# Mutating a nanobody against a LexA-type DNA-binding domain

The target was a LexA repressor DNA-binding domain-containing protein from Chloroflexota, possibly a single domain of it: MTTSMPRRMQPITRKVYIFVRDYIHDNRRSPTLREIGNACYISHTSVIRHLDKLEGMGWLEREPNMPRSMRLGDLAPDAD

The starting binder was a nanobody, numbered sequentially along its chain: QVQLQESGGGLVEAGGSLRLSCLGSGLLLSNYGMGWFRQAPGKEREFVASINPSGDRTNYADSVKGRFTISRDNAKNTVYLQMSSLKPEDTAVYYCAGTFWSFEIVWGQGTQVTVSS

The predicted pose of the binder on its target:
Amino acid sequence: MTTSMPRRMQPITRKVYIFVRDYIHDNRRSPTLREIGNACYISHTSVIRHLDKLEGMGWLEREPNMPRSMRLGDLAPDAD
Amino acid sequence: QVQLQESGGGLVEAGGSLRLSCLGSGLLLSNYGMGWFRQAPGKEREFVASINPSGDRTNYADSVKGRFTISRDNAKNTVYLQMSSLKPEDTAVYYCAGTFWSFEIVWGQGTQVTVSS
Repeated sequence: MTTSMPRRMQPITRKVYIFVRDYIHDNRRSPTLREIGNACYISHTSVIRHLDKLEGMGWLEREPNMPRSMRLGDLAPDAD
Repeated sequence: QVQLQESGGGLVEAGGSLRLSCLGSGLLLSNYGMGWFRQAPGKEREFVASINPSGDRTNYADSVKGRFTISRDNAKNTVYLQMSSLKPEDTAVYYCAGTFWSFEIVWGQGTQVTVSS
């Protein structure tokens, strides 16, 4: 069975990605989960879910159990 | 416009090898990171491997690390997945994908890989 082929990442997941990308660019370190939740107006649980989605699509990478270890993955879209 | 076409799938015995190819048309893949995903019947599509534009950085799902190798030949506008030590649980439709400057995800049509025991 062919599942639906998403053409775009969900809007809120993209918002999380853009915030993380821009934060890393501006600060040369990754944001905390709290900073992401505050900026994107979403709960801690939602932040975790969206970061899991971004990692699963290769848009973000992080080291297990290492705070502030997020980096852009190989499949991350170019900024614009 | 942008199209990705996978090839190289087939039926193979456990322990065997296959090389998948992903040919791009409509733009130069060399400007973008590319990846392979797979989907078994009744399961969610999962990440397999990714490669950056220049080809000097790669990432792999834990389930395939050490057995699969992603590579690219930018002169041929093609991305590869070399699969070795294949297991029945690797059976899936394999998709090539990229994310382009408009946050669009482009998927290929998929190529079936079937690993018999």

All structures and binding outcomes here were computed, and none was measured in the laboratory.

1. Asn59Asp, in the binder's CDR2, caused a large predicted loss against the starting sequence, which remained the working design. Asn59 had lain at the edge of contact with target Glu61 and Asp74, and the mutant could not be placed reliably on the target. Aspartate is about the size of asparagine, so repulsion from these acidic neighbors was the likely cause.

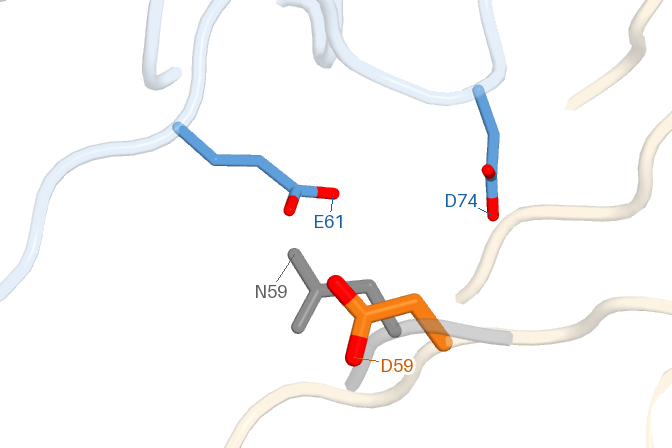
Asn59Asp beside target Glu61 and Asp74, with the old side chain in gray, the new one in orange and target residues in blue. Each close-up shows one of several predicted models, with close polar atoms joined by dashes; the discussion ignores those that don't recur across predictions.

2. With Ser50Asn and Asn52His, both in CDR2, predicted affinity decreased sharply. Ser50 had hydrogen-bonded to target Asp74 and packed against Asp74 and Leu75, while Asn52 only grazed Asp74. No dependable binding arrangement emerged. Larger side chains may have crowded this target loop, but neither mutation could be blamed individually.

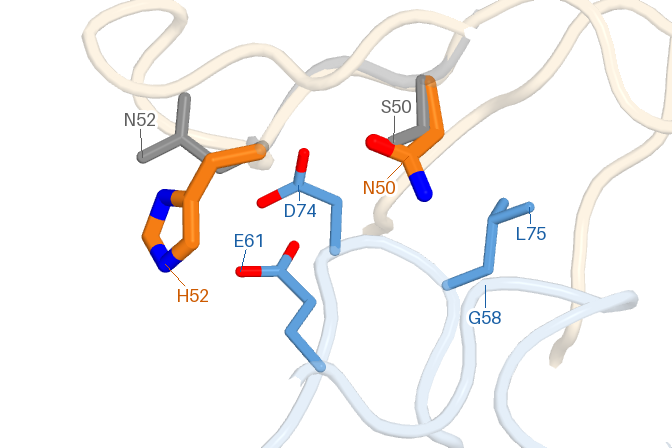
Ser50Asn and Asn52His, superposed on the earlier pose, with target Gly58, Glu61, Asp74 and Leu75.

3. Asn31Met, in CDR1, came out ahead in the prediction, and this mutant became the working design. Neither side chain made lasting contact with the target, but binder Pro53 now packed against target Asp80. The benefit was presumably indirect, perhaps a small adjustment of the neighboring loops.

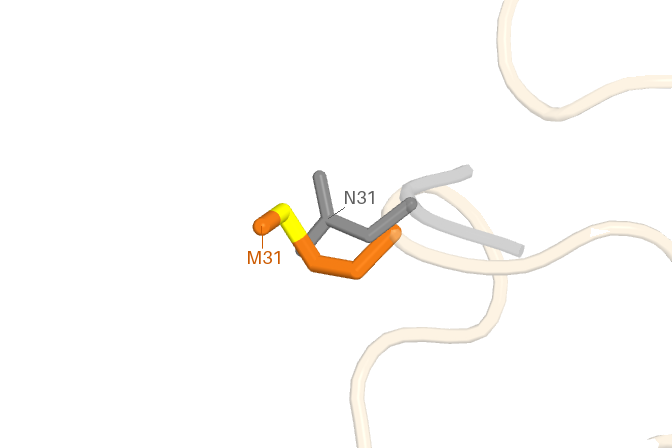
Asn31Met, with no target residue near enough to be drawn.

4. Asn52Ser in CDR2 and Trp101Arg in CDR3 together gave a predicted gain, and both were carried forward. In the working design, Asn52 had packed against target Asp80 and hydrogen-bonded to it, whereas Ser52 merely brushed Asp74. Trp101 had no persistent contact, and Arg101 just reached target Pro77. A positive charge might suit the target's acidic tail, but no salt bridge from Arg101 appeared, and the contacts did not explain the gain.

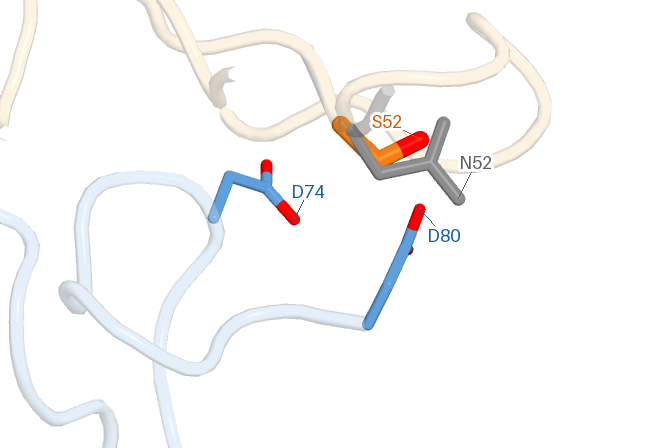
Asn52Ser with target Asp74 and Asp80.

5. The mutant combining Thr58Asn in CDR2 with Ser102Leu in CDR3 scored below the working design. Position 58 stayed marginally in touch with target Asp74, and Leu102 grazed target Arg8 where serine had made no regular contact. Nearby, binder Glu104 lost a salt bridge to Arg7, and binder Ile105 stopped packing against Arg8. The leucine may have disturbed CDR3's fit against this basic segment, although its effect was not isolated.

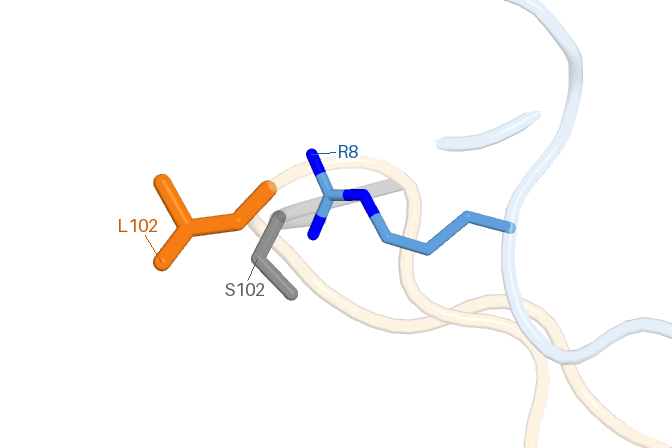
Ser102Leu with target Arg8.

6. Gly35Ser, in CDR1, lowered predicted affinity greatly. Gly35 had been in faint contact with target Leu75, and the serine mutant had no well-defined position on the target. Glycine probably left room for the leucine, room that even a small polar side chain would reduce.

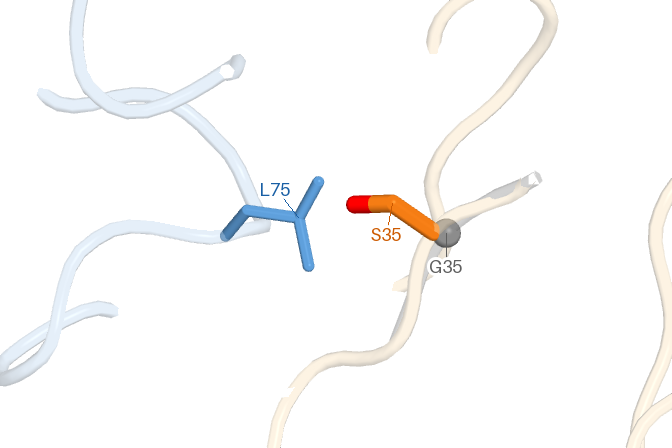
Gly35Ser, superposed on the earlier pose, with target Leu75.

7. Asn59Gly in CDR2 and Ala97Lys in CDR3 came out far behind in the prediction. By this stage Asn59 packed against target Glu61 and hydrogen-bonded to it, while Ala97 lightly touched Leu75. The mutant's placement was uncertain. Glycine removed the hydrogen-bonding amide, and lysine brought a long, charged chain toward a hydrophobic residue, so either could have been responsible.

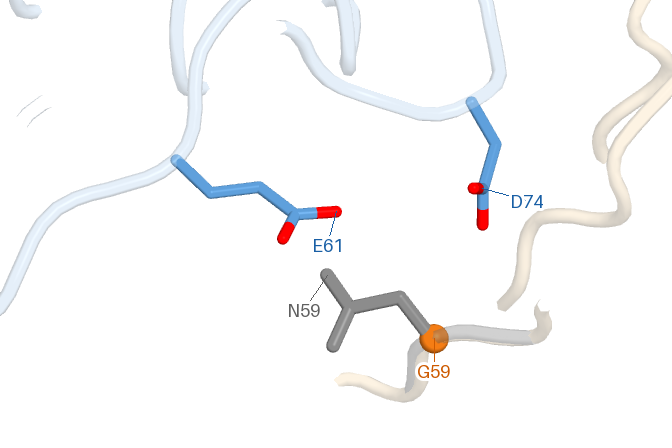
Asn59Gly, superposed on the earlier pose, with target Glu61 and Asp74.

8. Ile105Leu, in CDR3, produced a large predicted loss. Ile105 had formed a backbone-to-backbone hydrogen bond with target Arg7 and packed against Arg7, Arg8, Met57 and Trp59. Leu105 packed against Leu75 instead. Binder Arg45 also lost its packing on target Met5, Ser50 its packing on Leu75, and Glu104 its salt bridge to Arg7. Because the two side chains are isomers, shape was the likely issue: isoleucine branches next to the backbone and favors an extended strand.

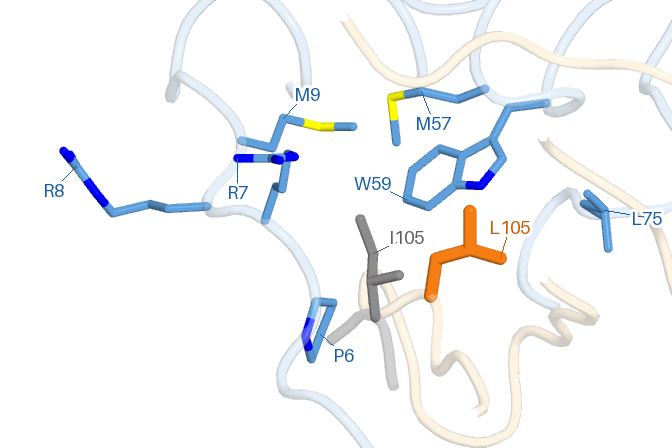
Ile105Leu with target Pro6 to Met9, Met57, Trp59 and Leu75.

9. Ser50Thr in CDR2, paired with Ile105Leu, scored far below the working design. The mutant had no reliable pose in which to assess the former contacts of Ser50 with target Asp74 and Leu75, or those of Ile105 around Arg7. Threonine keeps the hydroxyl and adds a methyl group, but whether that mattered was unclear, since Ile105Leu alone had already caused a large predicted loss.

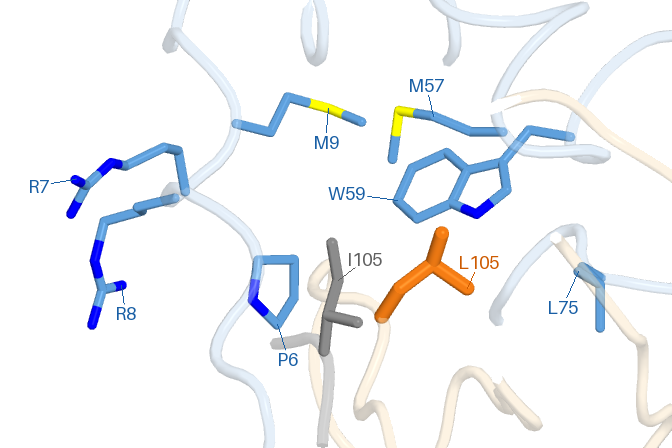
Ile105Leu with target Arg7, Arg8, Met57, Trp59, Leu75 and neighboring residues.

10. Predicted affinity fell steeply with Ser54Tyr in CDR2 and Ile105Val in CDR3. Neither residue at position 54 engaged the target consistently. Val105 kept the backbone hydrogen bond to target Arg7 and the packing on Met57, but lost packing on Arg7, Arg8 and Trp59. Binder Glu104 gained packing and a salt bridge with Arg8, which did not compensate. Valine shares isoleucine's branching but is a carbon shorter, suggesting that the site needed both shape and reach, though Tyr54 may also have contributed.

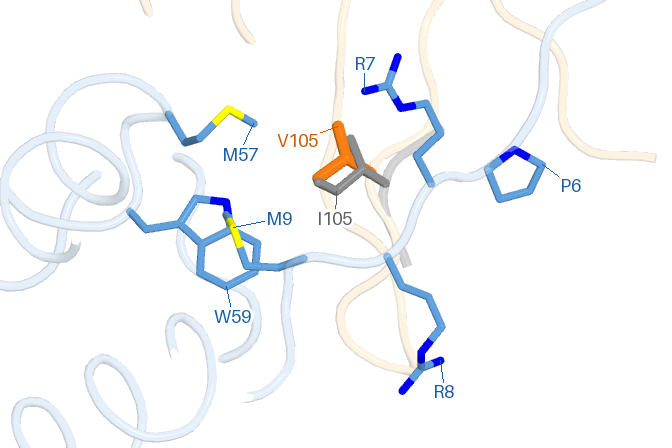
Ile105Val with target Pro6 to Met9, Met57 and Trp59.

11. For Gly33Met, in CDR1, the predicted loss was large. Gly33 had just touched target Asp74 and Leu75, and no convincing complex was obtained with methionine. As at position 35, slight contact by a glycine probably marked a close approach with little space for a side chain.

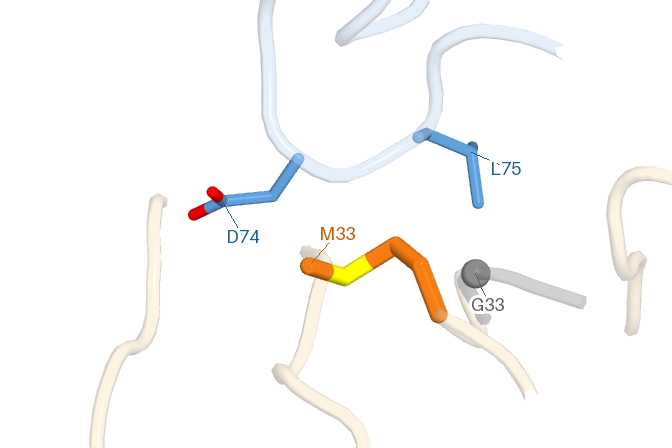
Gly33Met with target Asp74 and Leu75.

12. Pro53Tyr in CDR2 and Thr99Arg in CDR3 left the mutant far behind in the prediction. Pro53 had only skimmed target Ala79. Thr99 had hydrogen-bonded to Trp59 and to the backbone of Leu75 while packing against Trp59 and Pro77. The mutant could not be positioned with certainty. Arginine was plausibly too long to replace a compact hydroxyl-bearing residue there, but the tyrosine's share was unknown.

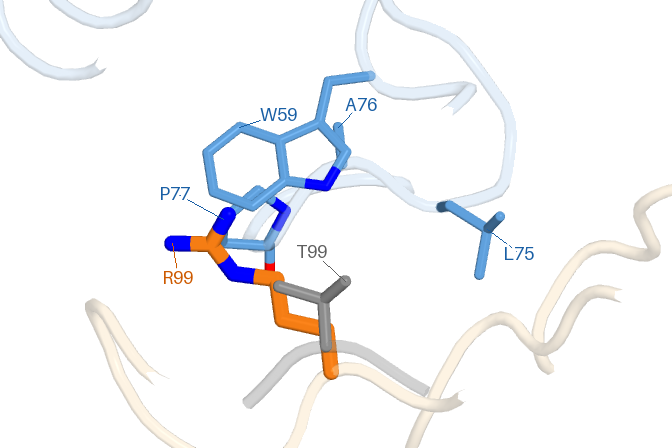
Thr99Arg, superposed on the earlier pose, with target Trp59, Leu75, Ala76 and Pro77.

13. Predicted affinity increased with Leu28Ile in CDR1 and Phe100Leu in CDR3, and both entered the working design. Position 28 remained without steady target contact, and position 100 still only brushed Pro77. The changes appeared in the binder's framework: Gln39 gained a hydrogen bond to target Ser4 and packing on Met5, and Trp107 gained packing on Pro6. Binder Ile105 lost its packing on Arg8. The pair may have indirectly improved the seating of the target's N-terminal segment.

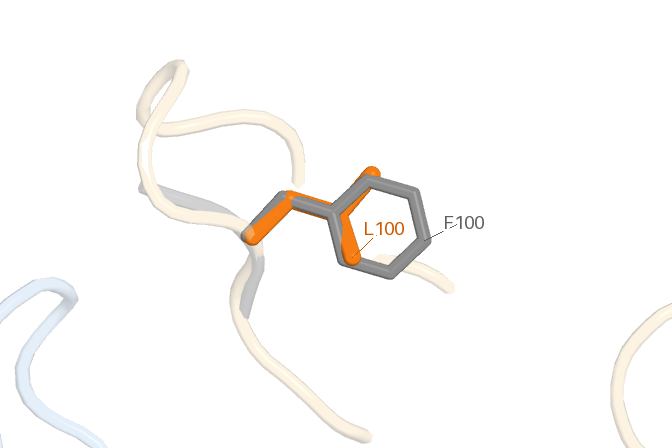
Phe100Leu, with no target residue close enough to be shown.

14. Ser52Thr in CDR2 and Thr99Asn in CDR3 brought a large decrease in predicted affinity. Ser52 had grazed target Asp74, while Thr99 had engaged Trp59, Leu75 and Pro77. Again no trustworthy pose was found. Asparagine can form hydrogen bonds but lacks threonine's geometry and methyl group. Together with the arginine mutant, this suggested a specific need for threonine, although position 99 was never changed alone.

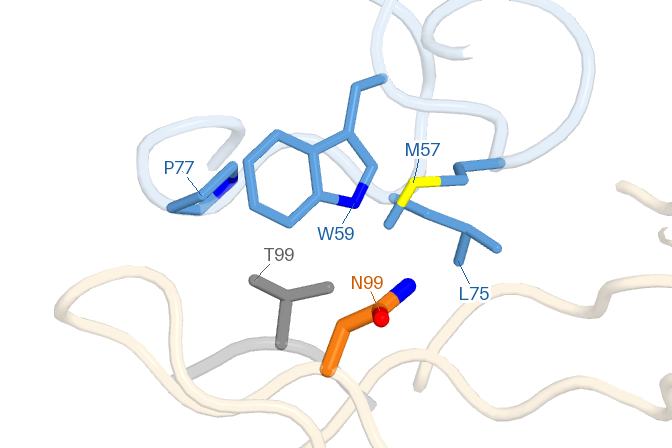
Thr99Asn with target Met57, Trp59, Leu75 and Pro77.

15. The combination of Pro53Gly in CDR2 and Leu100Pro in CDR3 scored far below the working design. Packing of Pro53 on target Ala79 gave way to a glancing contact between Gly53 and Asp80, and position 100 lost its light touch on Pro77. Binder Gln39 let go of Ser4 and Met5, and binder Arg45 lost a hydrogen bond to the Ser4 backbone. Removing one proline and introducing another probably altered the loop backbones enough to shift the wider interface.

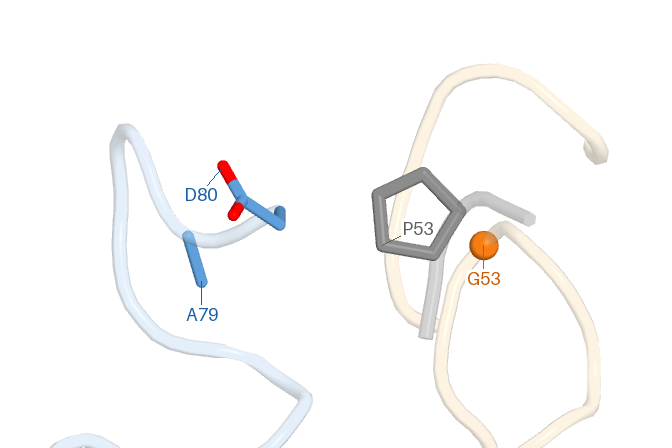
Pro53Gly with target Ala79 and Asp80.

16. Ser52Val and Pro53Tyr, adjacent in CDR2, gave a large predicted loss. Local contact actually grew: Val52 packed against target Asp74, which serine had only grazed, and Tyr53 packed against Asp80 as well as Ala79. Binder Glu104 also gained a salt bridge to Arg8. However, binder Gln39 lost Ser4 and Met5, and binder Phe47 lost its packing on target Gly58. The added bulk may have tilted the target away from the framework.

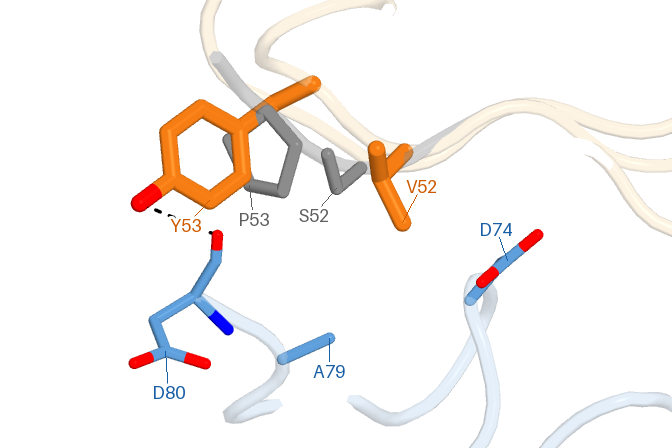
Ser52Val and Pro53Tyr with target Asp74, Ala79 and Asp80.

17. With Ser102Pro and Phe103Leu, both in CDR3, the mutant came out far behind in the prediction. Ser102 had scarcely reached target Arg8, but Phe103 had packed against the helical residues Arg14, Tyr17 and Ile18, as well as Trp59 and Pro77. No binding mode could be assigned with confidence. Leucine may have underfilled the site of the aromatic ring, or proline may have distorted the loop.

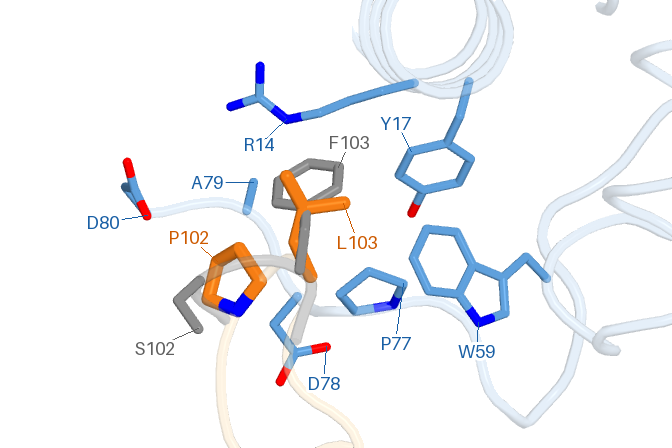
Ser102Pro and Phe103Leu with target Arg14, Tyr17, Trp59 and Pro77 to Asp80.

The best design was mutant 13, which carried Leu28Ile, Asn31Met, Asn52Ser, Phe100Leu and Trp101Arg. It scored far above the starting nanobody, and its interface was predicted with confidence.

Its sequence was: QVQLQESGGGLVEAGGSLRLSCLGSGLILSMYGMGWFRQAPGKEREFVASISPSGDRTNYADSVKGRFTISRDNAKNTVYLQMSSLKPEDTAVYYCAGTLRSFEIVWGQGTQVTVSS

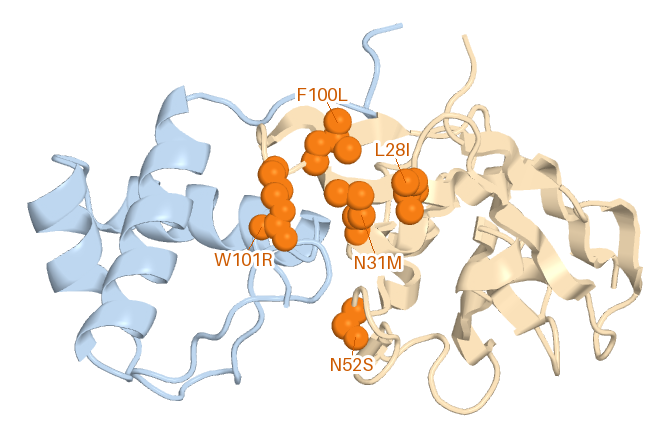
The final complex, with the target in pale blue, the binder in pale orange and side chains that differ from the start as orange spheres.

For this target, the predictions favored preserving a closely fitted CDR3. Binder Ile105 supplied a backbone hydrogen bond to target Arg7 and a branched hydrophobic side chain against Met57 and Trp59. Binder Phe103 placed an aromatic ring against the Arg14–Ile18 helix, and Thr99 offered a compact hydrogen-bonding group to Trp59 and the Leu75 backbone. Of these, only Ile105 was tested on its own.

The framework completed the modelled interface. Binder Phe37 and Phe47 provided aromatic packing against target Met57, Gly58 and Leu75, while Gln39, Arg45, Tyr95 and Trp107 held the Ser4–Pro6 segment. The target's acidic residues were matched by polar or basic partners in CDR2, with Ser50 and Arg57 at Asp74 and neutral Asn59 at Glu61.

The predictions disfavored a negative charge at binder position 59, side chains in place of Gly33 or Gly35, and even conservative replacement of Ile105. Paired mutations also cautioned against bulk at positions 50, 52 and 53 and against new prolines in CDR3. The predicted gains came from changes at the margins of the interface or outside it, which left the central contacts largely intact.